# Designing a minibinder for a Pseudomonas response regulatory domain

The target is the response regulatory domain of the blue-light-activated protein from Pseudomonas syringae pv. tomato.

Target sequence: RILIVEDRPDVAELAKMVLDDYGYVSEIVLNAREALKKFESGNMYDLLFTDLIMPGGMNGVMLAREVRRRYPKVKVLLTTGYAESSIERTDIGGSEFDVVSKPCMPHDLARKVRQVL

Starting binder: SYSREEREEIMRRVERIVRERAFAEFRHNEHLLDLIIDFLQENRDAFLREVEEELGDGDVDDDSLEKVVRRFILNHLFPLLQAQ

The predicted pose of the binder on its target:
């Protein structure tokens, strides 16, 4: 069961369609606060799939660290933009989290999700 | 290969499939549906080549066409939107 955190509805809905086509069950939230509300409501997820940089408020790294702290069995996969890859290596301390680079083809996304789970 | 008339008919069927079937769960996101239809029209030659390569140049049923549309959008539009 996958929680998708993506602030652009168009991207989020297509990502959900990709994961659904590969046999995963997924839900969408549009920001980190809604993601935390899902966990706090007792929903159980196997994977947090979140964009690294989200406008306004908590970013994906901060969300991932909080989820890992509170729910240590939940796996985390971050997405990074092309320009973000150089910045993100410095900010997340190297290999703290698994990462997939944008743009990511559906097959490659599904493969990375399988590898993390 | 598809004639001009066949290509036009396929594209009309595809627009109906997008609005009514393939992406019906997006009924709350009309912007995405319009973007999908515009993308298919802008890339119709590439899309129709995939239809022919996958399904042949005989009769094409709507269920098979829906699968090609879905795959085309996820393989070509999804990466572009991620990069935005």

All structures and changes in binding described here are computed predictions, not experimental observations.

## The third helix and the loop

The first mutant changes the binder's third helix: Arg70 to Glu, Leu74 to Ala and Phe78 to Gln. Arg70 forms a salt bridge with the target's Asp21, Leu74 lies against its Leu14, Met17 and Val18, and Phe78 covers its hydrophobic patch of Leu14, Ala15, Val18, Pro106 and Leu109. The mutant ranks far lower and has no reliably predicted binding mode. Reversing a charge and removing hydrophobic bulk could both contribute.

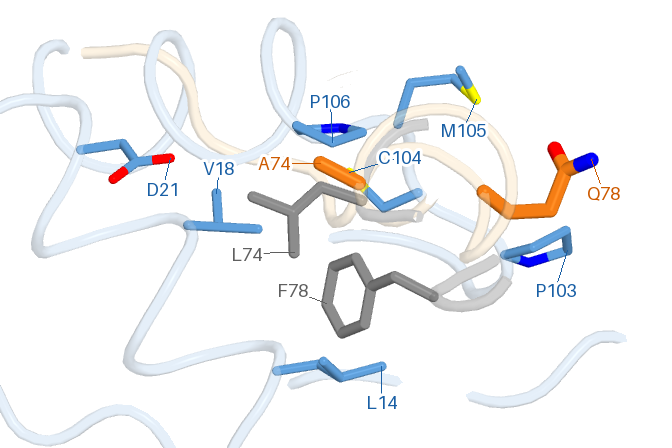
Phe78 to Gln and Leu74 to Ala, overlaid on the parent's pose near the target's Leu14, Val18 and Pro106, with old side chains gray, new ones orange and target residues blue. In every panel, a dashed line is a polar contact in that particular model; some don't hold up in repeat predictions, and the text doesn't count them.

Next come Phe23 to Leu, Asn75 to Arg and Pro79 to Ala. Phe23, in the binder's loop, rests on the target's Met17; Asn75 meets its Met105, which Pro79 grazes. The modelled interaction gets weaker. Contacts change little and single out no cause.

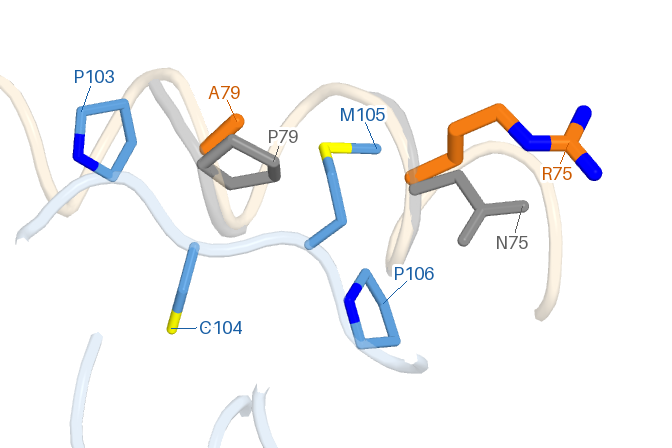
Asn75 to Arg and Pro79 to Ala beside the target's Pro103, Cys104 and Met105.

Phe26 to Leu alters a loop residue touching the target's Glu13, Leu14 and Met17. This is predicted to boost binding, and the mutant becomes the parent sequence, the basis for further substitutions. Leu26 gives up Leu14, while the binder's Glu25 now reaches Met17. A smaller side chain may let the loop settle better.

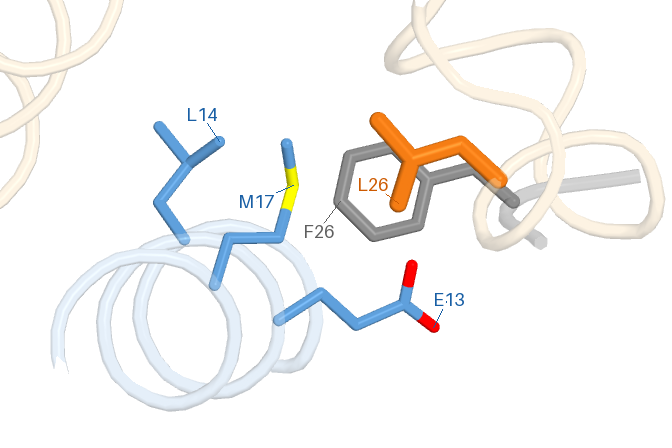
Phe26 to Leu with the target's Glu13, Leu14 and Met17.

Leu74 to Arg puts a charge against the target's Leu14, Met17 and Val18. It ranks lower. Arg74 gains a salt bridge to Asp21 but leaves Leu14 and Met17, and the binder's Glu25 and Leu26 also lose Met17. The ion pair apparently cannot repay the lost hydrophobic packing.

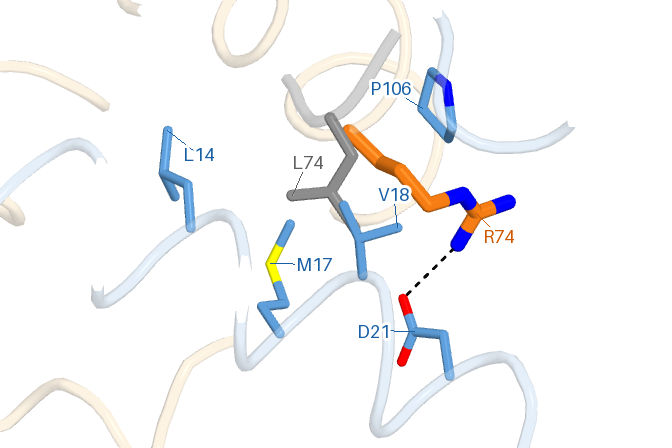
Leu74 to Arg among the target's Leu14, Met17, Val18 and Asp21.

In the loop, Asn29 to His replaces a hydrogen-bond partner of the target's Asp10. Predicted binding is essentially unchanged, so Asn29 stays. Histidine bonds to the target's Glu13 instead, probably an even trade.

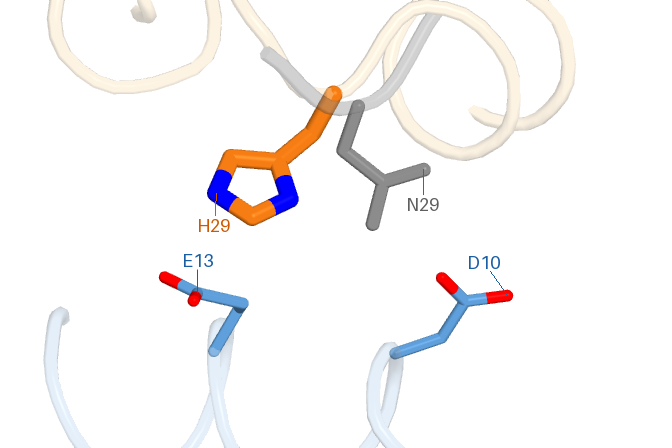
Asn29 to His beside the target's Asp10 and Glu13.

## The hydrophobic patch and its surroundings

Phe78 to Tyr adds a hydroxyl to the ring covering the target's hydrophobic patch. The mutant ranks about level and is not kept. Tyrosine touches the same residues, and its hydroxyl seems to add nothing.

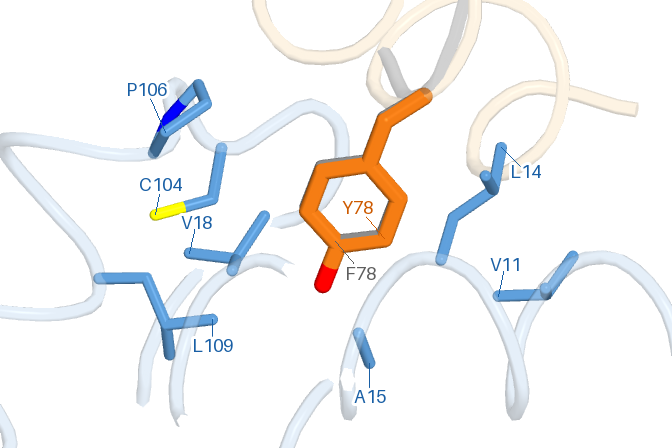
Phe78 to Tyr against the target's Leu14, Val18, Pro106 and Leu109.

Leu26 to Ile, Ile37 to Val and Phe78 to Trp arrive together. Leu26 touches the target's Glu13 and Met17, Ile37 in the second helix has no lasting target contact, and Phe78 fills the patch. The modelled interaction gets stronger, and all three substitutions enter the parent sequence.

Ile26 keeps the same partners and Val37 stays off the interface. Trp78 extends its coverage to the target's Val11, Cys104 and Met105 and hydrogen-bonds to the Val11 backbone. The binder's Glu25 also reaches Asp20, its Ile73 meets Leu14, and its Arg70 bonds to the Met17 backbone. The larger indole, with its NH donor, is a plausible source of the gain, but it is not tested alone.

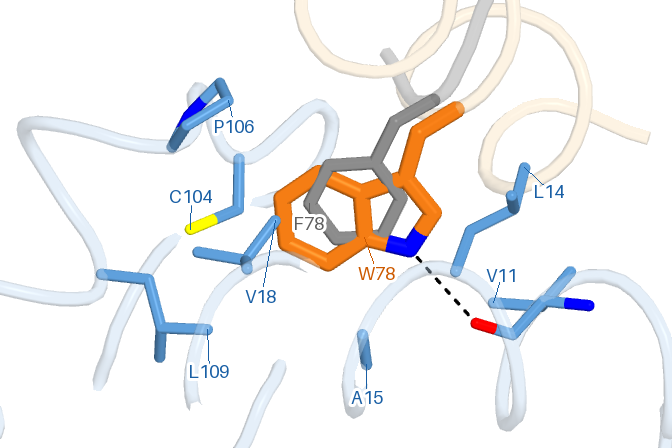
Phe78 to Trp with the target's Val11, Leu14, Cys104 and Pro106.

## Around the target's Met17

Phe23 to Leu, now by itself, removes a ring resting on the target's Met17. It is predicted to diminish binding. Leucine only brushes the methionine, and the binder's Glu25 loses Asp20. The ring's reach and broad face probably suit the methionine better.

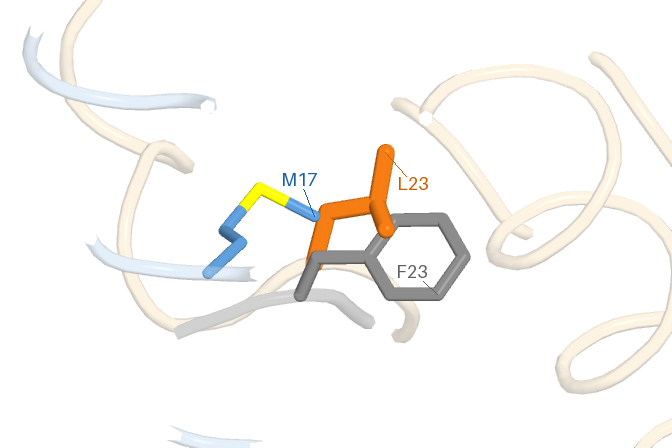
Phe23 to Leu beside the target's Met17.

Glu25 to Tyr changes a residue lying against the target's Lys16, Met17 and Asp20, close to the aspartate's like charge. The mutant ranks lower. Tyrosine retains only Lys16, and the binder's Arg70 loses its bond to the Met17 backbone. Those losses seem to outweigh any relief from repulsion.

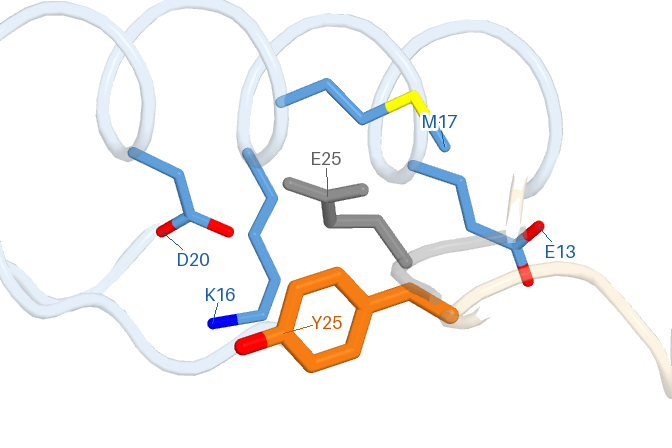
Glu25 to Tyr near the target's Lys16, Met17 and Asp20.

Another mutant combines Glu25 to His, Asn29 to Lys and Trp78 to Leu. Glu25 spans the target's Lys16, Met17 and Asp20, Asn29 now bonds to both its Asp10 and Glu13, and Trp78 occupies the patch. The modelled interaction gets much weaker. His25 keeps only Met17, Lys29 makes neither hydrogen bond, and Leu78 reaches just Val11 and Leu14. The underfilled patch is a likely contributor, though the effects cannot be separated.

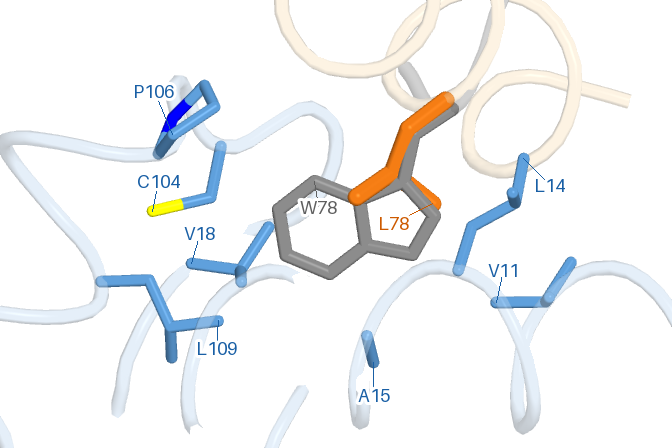
Trp78 to Leu at the target's Val11, Leu14, Val18 and Pro106.

Arg70 to Lys keeps the charge on a residue that pairs with the target's Asp21 and bonds to its Met17 backbone. Predicted binding diminishes. Lysine makes neither interaction, and the binder's Glu25 and Ile26 slip off Met17. Arginine's longer reach and branched guanidinium probably let it serve both partners.

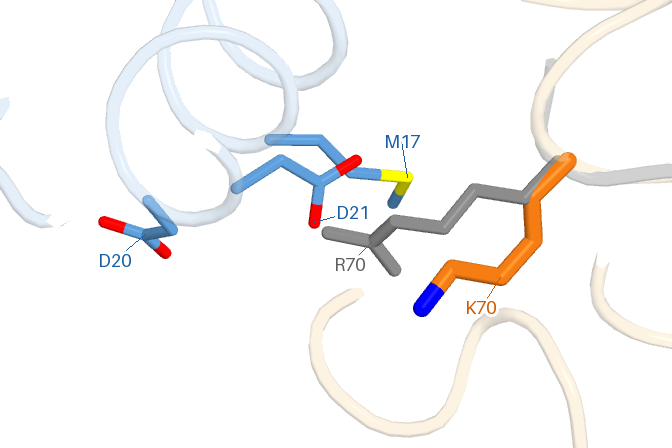
Arg70 to Lys near the target's Met17 and Asp21.

Arg70 to Leu removes the charge facing the target's Asp21 altogether. This mutant ranks far lower. Leucine scarcely reaches Met17 and can form neither polar link, and the binder's Glu25 loses Met17 and Asp20. A larger penalty than with lysine suggests that charge matters as well as geometry.

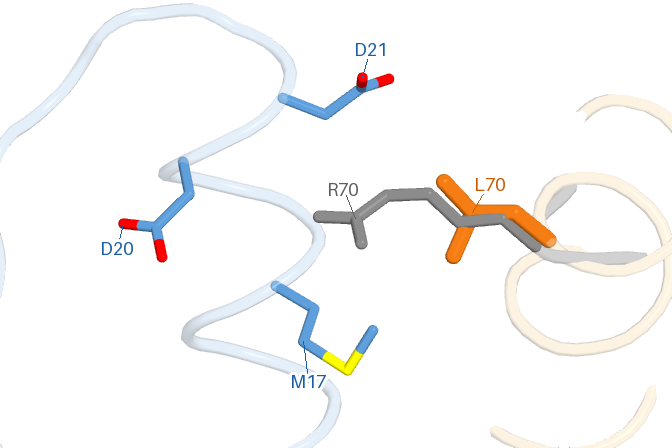
Arg70 to Leu near the target's Met17, Asp20 and Asp21.

## Contacts flanking the target's Leu14 and Met105

Asn29 to His is combined with Leu77 to Tyr and Gln82 to Leu. Asn29 bonds to the target's Asp10 and Glu13, Leu77 sits on its Leu14, and Gln82 bonds to its Cys104 backbone. Together these are predicted to diminish binding sharply. His29 and Tyr77 make only glancing contact, Leu82 cannot supply the side-chain hydrogen bond, and the binder's His31 lets go of Asp10. His29 alone was neutral in an earlier parent, so suspicion leans toward the other two.

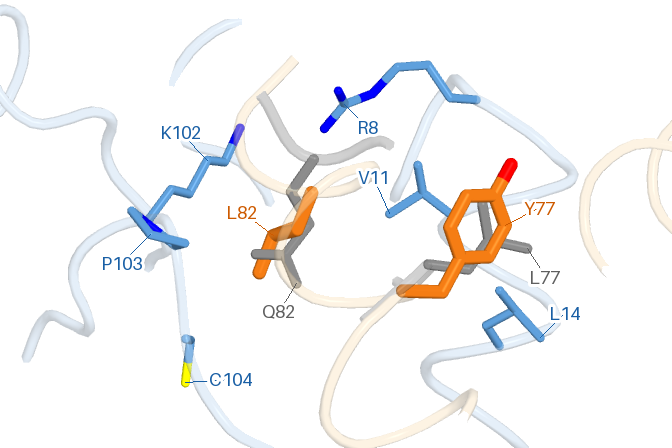
Gln82 to Leu and Leu77 to Tyr with the target's Leu14, Lys102, Pro103 and Cys104.

Asn75 to Phe places a ring where the binder meets the target's Met105. The modelled interaction holds about steady, and Asn75 remains. Phenylalanine adds contact with Pro106, so extra packing here apparently buys little.

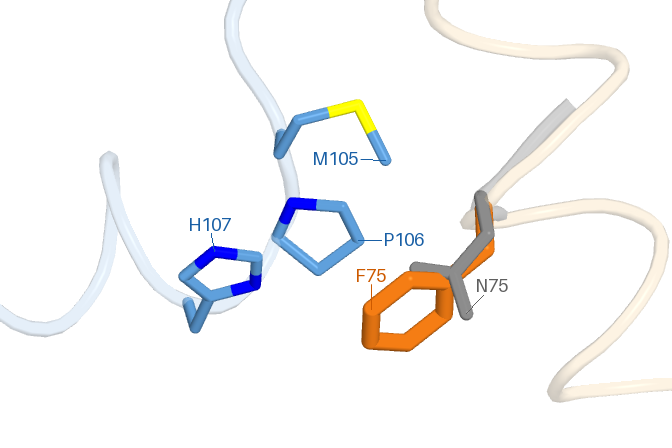
Asn75 to Phe beside the target's Met105 and Pro106.

Leu32 to Met, Ile73 to Val and Pro79 to Val alter residues touching, respectively, the target's Asp10 and Leu14, its Leu14, and its Met105. The mutant ranks lower. Met32 keeps its partners and Val79 adds Pro103, but Val73 nearly loses Leu14, and the binder's Asn29 loses its hydrogen bonds. Either loss could matter, and no one substitution can be blamed.

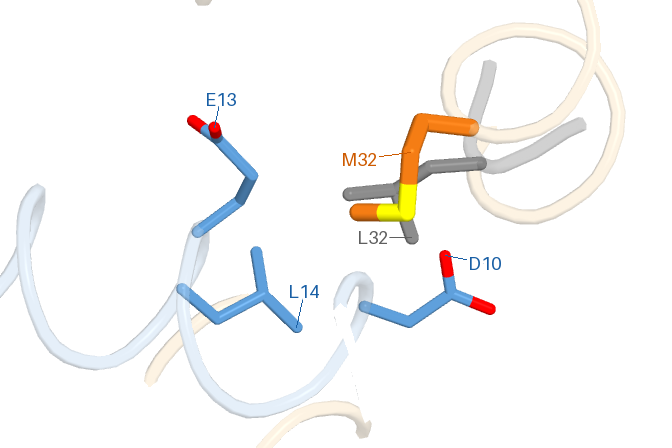
Leu32 to Met with the target's Asp10, Glu13 and Leu14.

Ile26 to Met lengthens the side chain against the target's Glu13 and Met17. Binding is predicted to weaken. Methionine reaches Leu14, as the original phenylalanine did, but the binder's Glu25 loses Met17 and Asp20, and Arg70 loses its backbone bond. Longer side chains here may push their neighbours out of place.

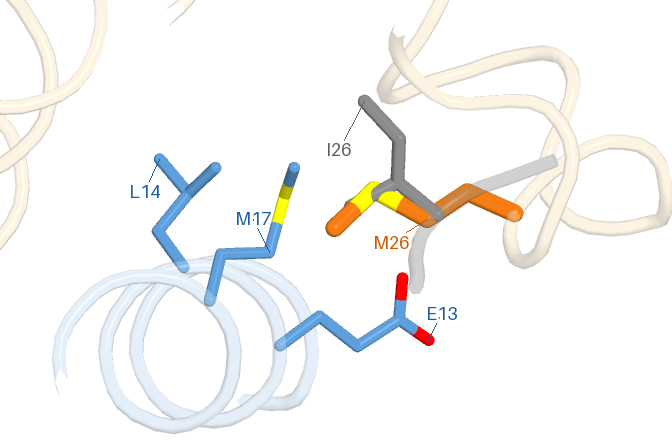
Ile26 to Met with the target's Glu13, Leu14 and Met17.

Leu77 to Trp, Trp78 to Phe and Gln84 to Glu change residues that sit on the target's Leu14, fill its patch and make a backbone hydrogen bond to its Arg8, respectively. The modelled interaction gets far weaker. Trp77 still touches Leu14, but Phe78 gives up Val11, Cys104, Met105 and the hydrogen bond, and Glu84 hardly meets Arg8. Reduced coverage of the patch may contribute, though the other substitutions could too.

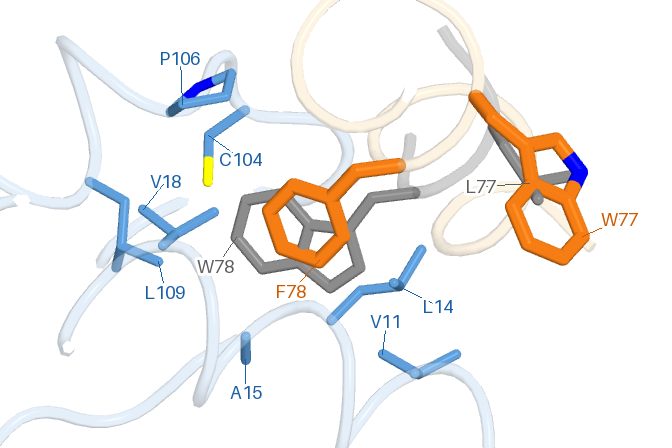
Trp78 to Phe and Leu77 to Trp with the target's Val11, Leu14, Cys104 and Pro106.

## What this target wants from a binder

The best design carries Phe26 to Ile, Ile37 to Val and Phe78 to Trp. It ranks far higher than the start, with a confidently predicted interface.

Final binder: SYSREEREEIMRRVERIVRERAFAEIRHNEHLLDLIVDFLQENRDAFLREVEEELGDGDVDDDSLEKVVRRFILNHLWPLLQAQ

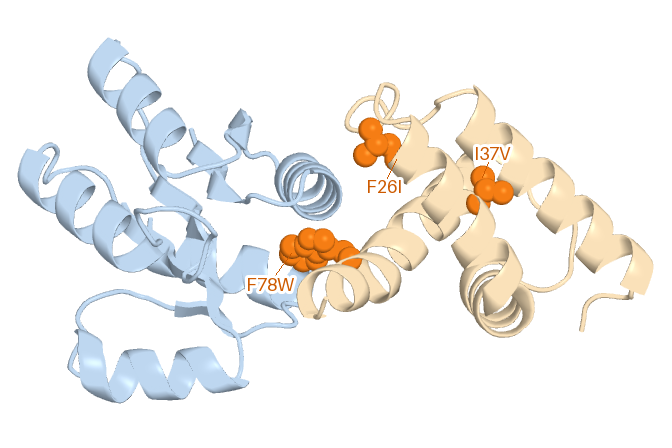
The final complex, with the target pale blue, the binder pale orange and side chains that differ from the start as orange spheres.

The predictions favor a large aromatic at binder position 78, with tryptophan giving the widest coverage of the target's hydrophobic patch, and a hydrophobic residue such as leucine at 74. Around the target's Met17 they favor Phe23, Glu25, a compact branched residue at 26, and Arg70 linking that backbone to Asp21. Binder positions 29 and 75 look more tolerant, accepting histidine and phenylalanine respectively. The case for the binder's Ile73, Leu77 and Gln82 rests only on combined mutants.

The predictions argue against a charge at 74, lysine or leucine at 70, and longer side chains at 26. Small or polar replacements at 78 also look risky, though they were tried only in combination. Above all, they discourage gaining a new contact at the cost of the packing around the target's Leu14 and Met17.